Mutations in a minibinder against ADP-ribosyl cyclase/cyclic ADP-ribose hydrolase

The chemical problem at this site was how to cover a broad patch of leucines and aromatic rings while accommodating the polar side chains and exposed backbone around it. The patch belonged to ADP-ribosyl cyclase/cyclic ADP-ribose hydrolase from Clupeocephala, and the binder was a helical protein of 69 residues. All structures and binding outcomes here came from computation, with no experimental measurement behind them.

Target sequence, possibly a single domain: MQHVFERQRRNEMLFWSKTKEIVHAFTEKRSCYVTLEDTLLGFLLDGLTWCGKNESQEIFTTECSSWSDCVNNPVRSFWIQASAAFAASACGDVSVMLNGAIDMPFNPTSIFASVEVKNFNSSIMKSLTVLLVTKEGDVKTCESDASLKDLQNQLDPKLKYQCKIVPQSTIQTCISQPQIACDDCW

Starting binder: MTEEDKEKGKIIFSRLADPNSTAEELREAIELAQELIEKFKAEGNPEYEMDIKLLRIVIKLLREELAAK

Modelled complex:
Amino acid sequence: MQHVFERQRRNEMLFWSKTKEIVHAFTEKRSCYVTLEDTLLGFLLDGLTWCGKNESQEIFTTECSSWSDCVNNPVRSFWIQASAAFAASACGDVSVMLNGAIDMPFNPTSIFASVEVKNFNSSIMKSLTVLLVTKEGDVKTCESDASLKDLQNQLDPKLKYQCKIVPQSTIQTCISQPQIACDDCW
Amino acid sequence: MTEEDKEKGKIIFSRLADPNSTAEELREAIELAQELIEKFKAEGNPEYEMDIKLLRIVIKLLREELAAK
């Protein structure tokens, strides 16, 4: 009873890569997980890049150059440092939603791979659970994907590693049925 | 989180993001961010702990931009 009740009331940190839409649909409705984008500044700045357009009073826009075009961009510096700080604060049982419909769910160029994984602190973090989000017809498994093996190999061996295949429809059901405990969503 | 807090966050980040921000505007953004940090500390809500860390990152970056002026 108390163990289940505590899991339903915890705000666990949730990472993601290439799953933004379904992740934030989930966290908008369920408070058991929190992403960086669910913080005040993360929420305000999510989906926008700002590069200081001449003649614009708009503080956030989608019309900026990519980060690769603007190496010393302070907005890019903010997101890199914010992602690192979020990852370094991760403690206990941590989850990440990765995209099971793409060739490399754990892509080495992603912020998750290049920044966040490198900042996990194994003295306070106990486990990482990969939620491999799949759609109908996907055949990828937790055991068959080379990029997920690479992820596992980068983690401190003391961390408990799990991978679960999670159909997108299962996530949608958990969004619509609040009586399901978050740990039972997958 | 109040709508006023959200507006302050937008103002602070707009100064960081705008390459045309003046030294005075950058100093004002730093002060506003510090005020927001102190407000969140006084409220004691653990949900704002990450926001305090993010505001400190913003202050650091604002100071770097100010020093480049």
């Amino acid at each position: 009873m108390q163990h289940v009740f505590e899991r339903q009331r915890r705000n666990e940190m949730l990472f993601w890569s290439k799953t933004k839409e379904i992740v934030h649909a989930f966290t908008e409705k369920r408070s058991c997980y929190v992403t960086l984008e669910d913080t005040l500044l993360g929420f305000l700045l999510d989906g926008l890049t700002w590069c200081g357009k001449n003649e614009s009073q708009e503080i956030f826009t989608t019309e900026c150059s990519s980060w690769s075009d603007c190496v010393n961009n302070p907005v890019r510096s903010f997101w890199i440092q914010a992602s690192a700080a979020f990852a370094a604060s991760a403690c206990g049982d941590v989850s990440v939603m990765l995209n099971g419909a793409i060739d490399m769910p754990f892509n080495p160029t992603s912020i998750f791979a290049s920044v966040e994984v490198k900042n996990f602190n194994s003295s306070i973090m106990k486990s990482l659970t990969v939620l491999l989000v799949t759609k109908e017809g996907d055949v990828k498994t937790c055991e068959s994907d080379a990029s997920l093996k690479d992820l596992q190999n980068q983690l401190d061996p003391k961390l408990k590693y799990q991978c679960k295949i999670v159909p997108q429809s299962t996530i949608q059901t958990c969004i619509s049925q609040p009586q399901i405990a978050c740990d039972d969503c997958w | 989180m109040t709508e006023e807090d959200k507006e302050k966050g937008k103002i602070i980040f707009s100064r960081l993001a705008d390459p045309n921000s003046t030294a005075e505007e950058l100093r004002e953004a730093i002060e506003l961010a510090q005020e927001l940090i102190e407000k969140f500390k006084a409220e004691g809500n653990p949900e704002y702990e990450m926001d305090i860390k993010l505001l400190r990152i913003v202050i650091k970056l604002l100071r770097e931009e100010l020093a480049a002026k």

In the starting model, binder helices 1 and 3 supplied most of the interface. Binder F13, L54, V58 and L61 gathered around target F78, while binder D51 hydrogen-bonded to the backbone of target L40 and L41. Each variant was made from the running best, initially this design, and compared with it. All mutations were in the binder.

1. K60->E left the prediction about level and was not kept. Lysine and glutamate at this helix 3 position both only grazed target Q81, which probably explains why reversing the charge mattered so little.

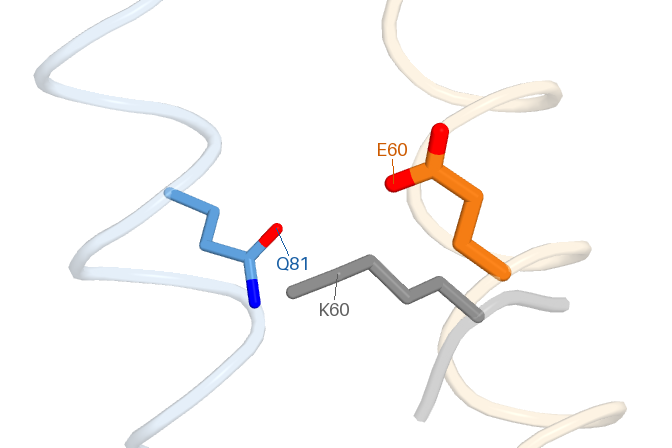
Binder K60->E beside target Q81, with the old side chain in gray, the new one in orange and the target in blue. Each close-up shows one of several predicted models, with close polar atoms joined by dashes; the description keeps to bonds found in a majority of the models.

2. A17->L/M50->F came out far behind in the prediction and was dropped. In helix 1, binder A17 had made a backbone hydrogen bond to target W50, and in helix 3, M50 had rested against target T39 and F86. The variant could not be placed reliably on the target. Either larger side chain may have crowded the interface, but their effects could not be separated.

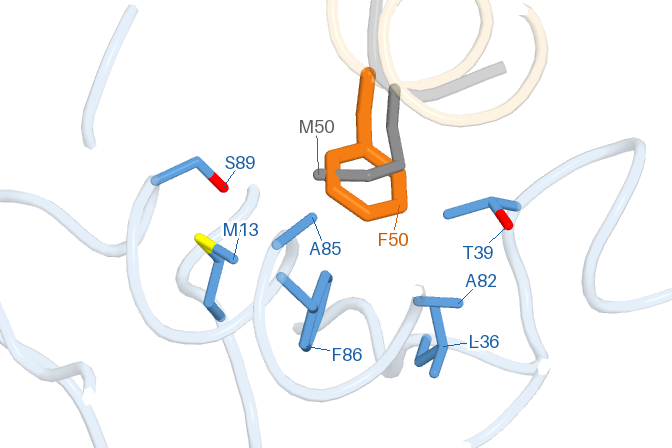
Binder M50->F with nearby target residues, including T39, A85 and F86.

3. F13->M/E65->Q gave a predicted gain and became the running best. In helix 1, binder F13 had contacted target L45, F60, V75 and F78. Methionine kept F60 and F78, gave up the others and reached target L41. In helix 3, Q65 only brushed target P74, where glutamate had packed. Binder L54 also traded target L36 for T39, and D51 stopped packing against target L40. Flexible methionine may have fitted the hydrophobic surface better than a rigid ring, although neither mutation was tested alone.

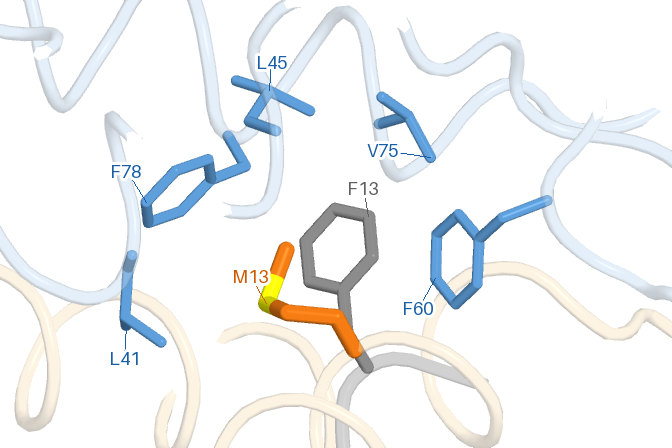
Binder F13->M among target L41, L45, F60, V75 and F78.

4. With S14->T, the prediction was essentially unchanged, and serine stayed. This helix 1 residue had lain against target I59, whereas threonine found no consistent partner, and binder D51 lost its packing with target T39. Neither contact appeared decisive here.

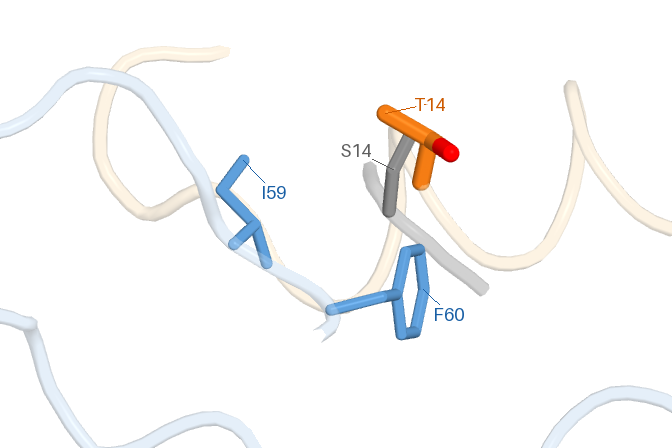
Binder S14->T near target I59 and F60.

5. M50->T/K53->H brought a large predicted loss and was discarded. On helix 3, binder M50 had covered target T39, A85 and F86, and binder K53 had hydrogen-bonded to target S89. No dependable bound arrangement emerged for the variant. The shorter replacements may have failed to reach those partners, though either could have caused most of the loss.

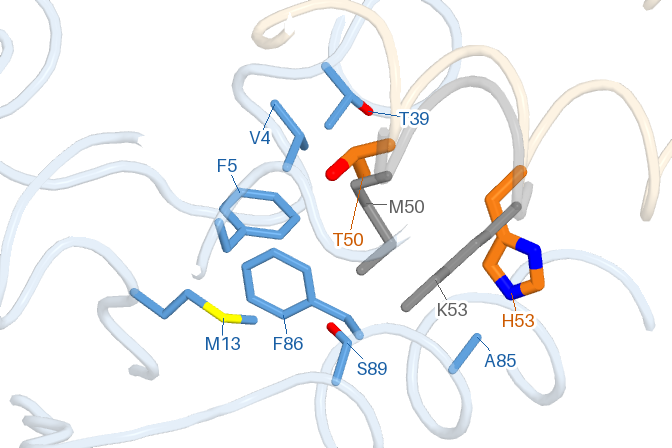
Binder M50->T/K53->H with target residues including T39, A85, F86 and S89.

6. M1->F/L54->F came out behind in the prediction and was not adopted. At the binder's N-terminus, F1 added target T39 and F43 to methionine's contact with L40. In helix 3, F54 retained leucine's contacts with target T39, F78 and A82 and added L36. The wider contacts did not explain the loss. A ring may have been too bulky at position 54, but that mutation was not isolated.

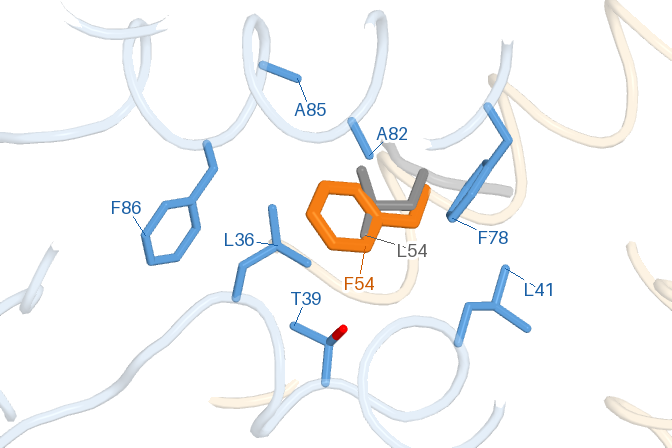
Binder L54->F amid target residues including L36, T39, F78 and A82.

7. D5->M/A17->Y, both in helix 1, fell far behind in the prediction and was set aside. Binder position 5 only skimmed target L40 before and after. A17 had lain against target W50 and F60, while tyrosine contacted L45, W50 and V75. Binder M1 gained target T39, but binder M13 and L54 both lost target F78. The tyrosine may have propped the binder away from that ring, although the two mutations were not separated.

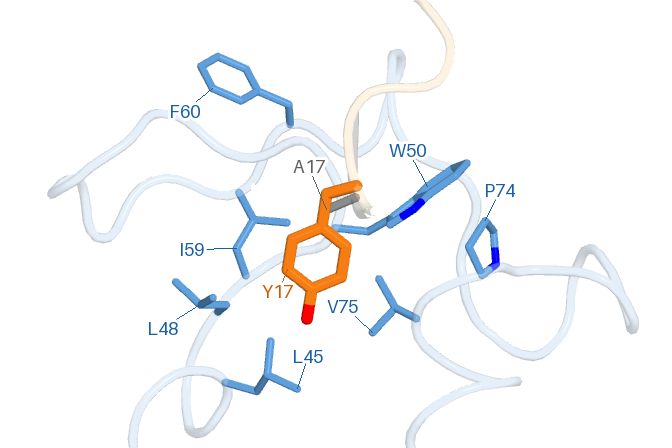
Binder A17->Y with target residues including L45, W50, F60 and V75.

8. E47->S made no appreciable difference to the prediction and was not retained. Glutamate in helix 3 had made only glancing contact with target N11, and serine had no lasting contact, suggesting a peripheral position.

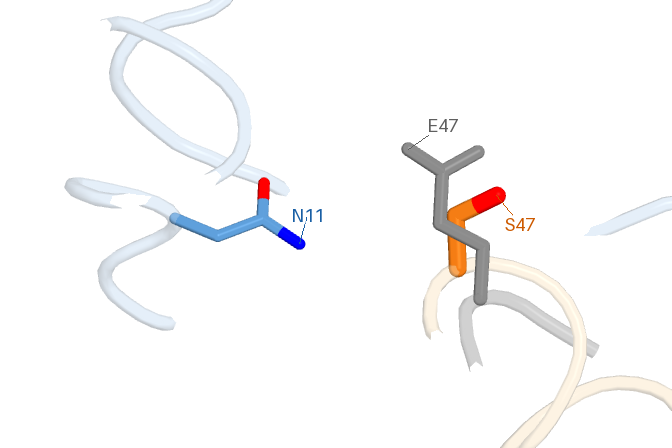
Binder E47->S beside target N11.

9. D18->W finished about even with the running best in the prediction, so aspartate remained. This binder loop residue had just reached target I59. Tryptophan settled against target G52 and K53, while binder A17 lost its packing with target W50. The changes may have cancelled, or the new contacts may have been worth little.

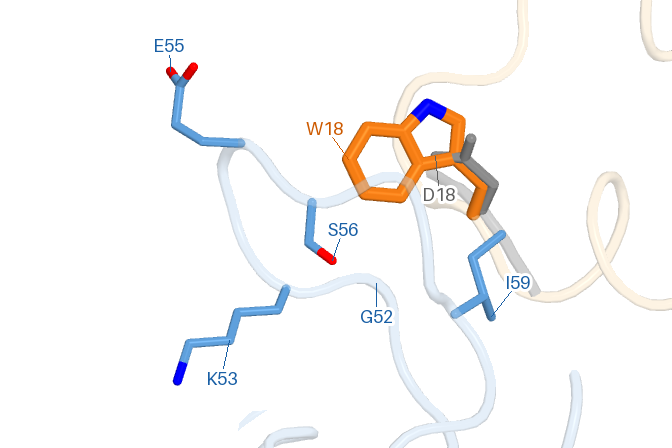
Binder D18->W near target G52, K53, E55, S56 and I59.

10. D51->S produced a large predicted loss and was rejected. From helix 3, aspartate had packed against target T39 and hydrogen-bonded to the backbone of L40, whereas serine merely grazed L40. Binder L54 gained target L36 and L41, and binder M13 lost target F60. A carboxylate is a good acceptor for an exposed backbone NH, and the short, neutral serine probably could not replace it.

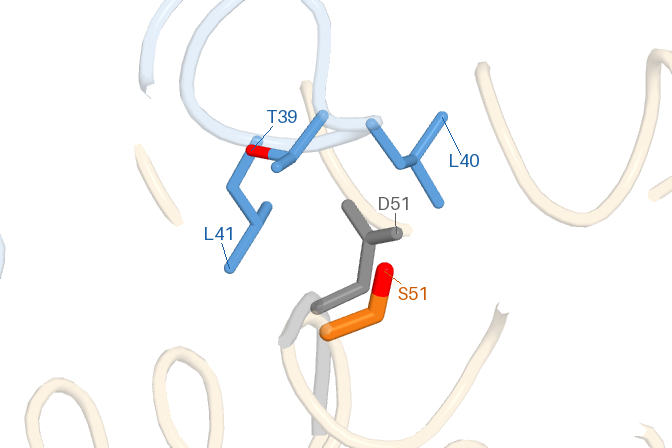
Binder D51->S beside target T39, L40 and L41.

11. K6->F came out ahead in the prediction and was carried forward. Lysine in helix 1 had made only marginal contact with target L40 and L44. Phenylalanine packed against both and against target F43. The likely benefit was that a nonpolar ring covered this hydrophobic stretch of helix better than a charged, mobile side chain.

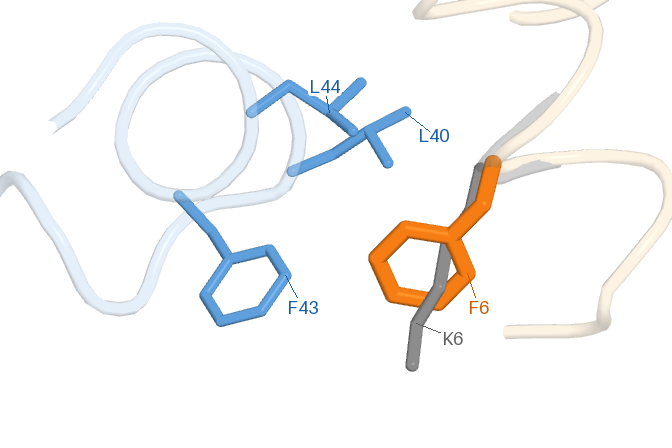
Binder K6->F with target L40, F43 and L44.

12. D51->E yielded a predicted gain and joined the running best. Glutamate preserved aspartate's contact with target T39 and its hydrogen bond to the L40 backbone, and it also packed against L40. Binder M13 gained target L44, while binder A17, M50 and L54 lost their packing with target W50, T39 and F78, respectively. The extra methylene plausibly improved the local fit while keeping the carboxylate that serine had lacked.

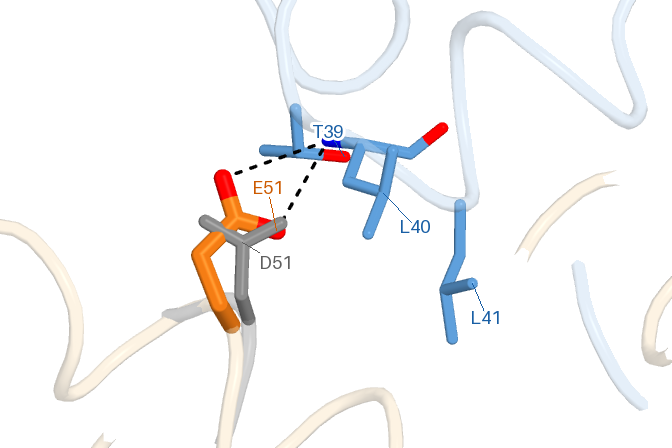
Binder D51->E beside target T39, L40 and L41.

13. I57->Q ended far behind in the prediction, and isoleucine stayed. Both side chains packed against target Q81 from helix 3, and glutamine added hydrogen bonds to the backbone of target Q81 and A82. The contacts alone therefore did not account for the loss. Those bonds may not have repaid the cost of removing water from a polar amide.

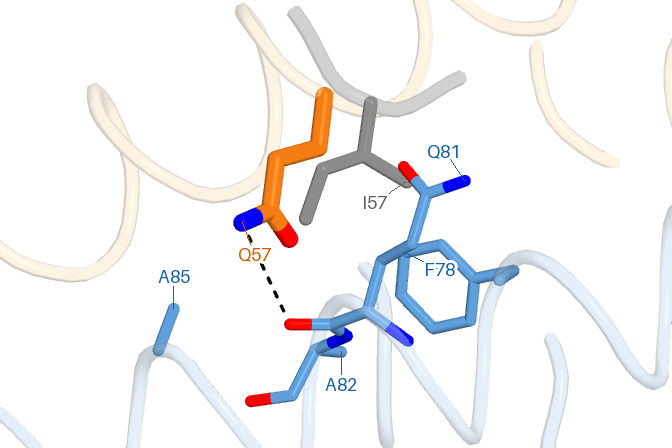
Binder I57->Q with target F78, Q81, A82 and A85.

14. L16->E/P19->G led to a large predicted loss and was dropped. In helix 1, binder L16 had contacted target P74 and F78, but glutamate kept only P74. In the following loop, P19 had rested on target W50, whereas glycine only brushed target Q57 and I59. The binder shifted, with V58 losing target F78 and Q65 losing target P74. A charge beside the hydrophobic patch, a looser loop or both could have been responsible.

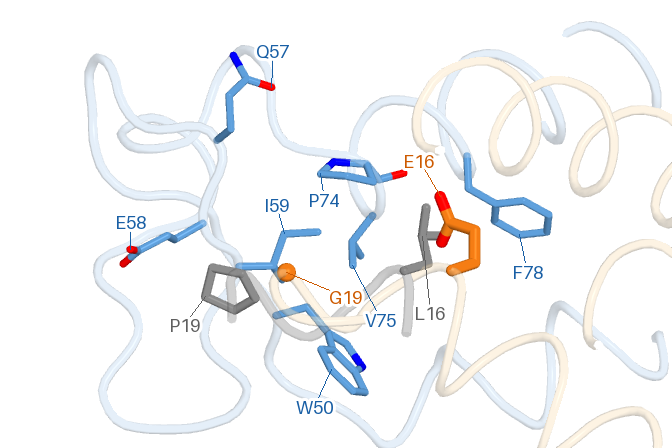
Binder L16->E/P19->G with target residues including W50, P74 and F78.

15. For D18->Q, the prediction held roughly steady, and the running best was unchanged. Aspartate had lightly touched target W50, and glutamine made no persistent contact. As with tryptophan earlier, the side chain at this loop position seemed to matter little.

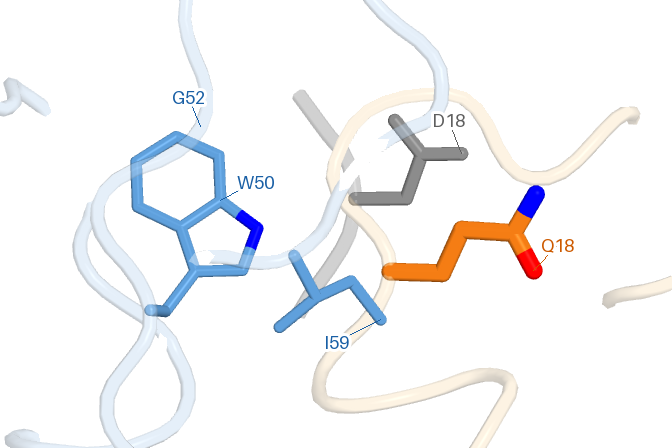
Binder D18->Q near target W50, G52 and I59.

16. E51->Y/I57->Y came out far behind in the prediction and was not kept. Binder E51 had engaged target T39 and L40, including the backbone hydrogen bond, and I57 had lain against target Q81. With both tyrosines on helix 3, the binder's placement was too uncertain to assign contacts. Loss of the carboxylate and added bulk were both plausible causes.

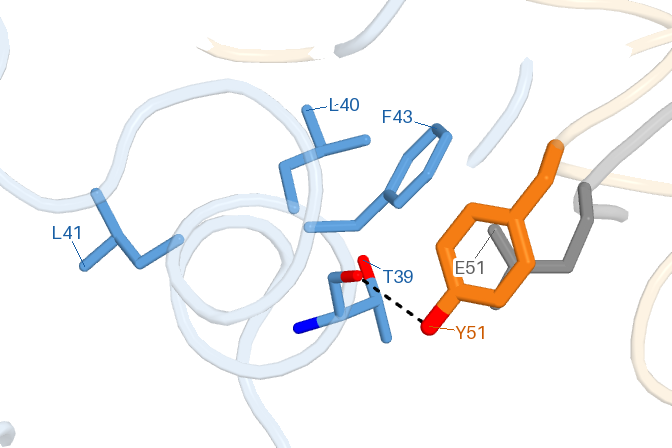
Binder E51->Y with target T39, L40, L41 and F43.

The overall best was variant 12, which carried K6->F/F13->M/D51->E/E65->Q. It came out far ahead of the starting design in the prediction, with a confidently modelled interface.

Final binder: MTEEDFEKGKIIMSRLADPNSTAEELREAIELAQELIEKFKAEGNPEYEMEIKLLRIVIKLLREQLAAK

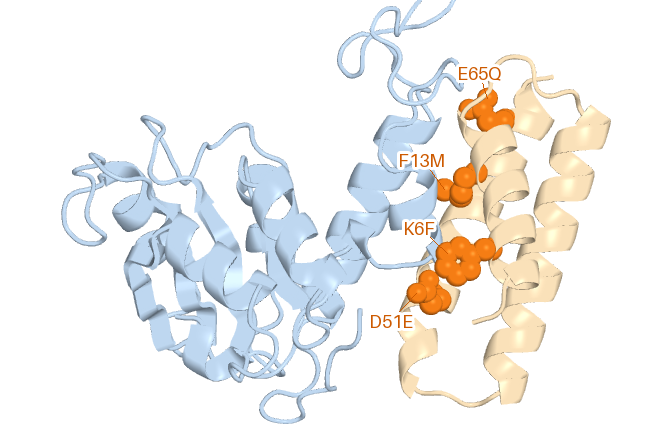
The final complex, with the target in pale blue, the binder in pale orange and side chains that differ from the start as orange spheres.

For this target, the predictions favored hydrophobic coverage together with a well-placed carboxylate. On binder helix 1, that meant phenylalanine at position 6 against target L40, F43 and L44, and methionine at 13 against target L41, L44, L45 and F78, although methionine was tested only alongside Q65. Aliphatic binder residues L16, L54, L55, V58 and L61 covered much of the remaining patch. At binder position 51, which hydrogen-bonded to the target L40 backbone, glutamate was preferred to aspartate, and aspartate strongly to serine. At 57, nonpolar isoleucine was much preferred to glutamine.

Less certainly, because the evidence came from paired mutations, the predictions favored keeping binder A17 small and retaining L16, P19, M50, K53 and L54. Binder positions 14, 18, 47 and 60 tolerated the substitutions tried. The changes to avoid, on these predictions, were removing the carboxylate at 51, placing a polar amide at 57 and probably adding bulk at 17, 50 or 54, even where a substitution created new contacts.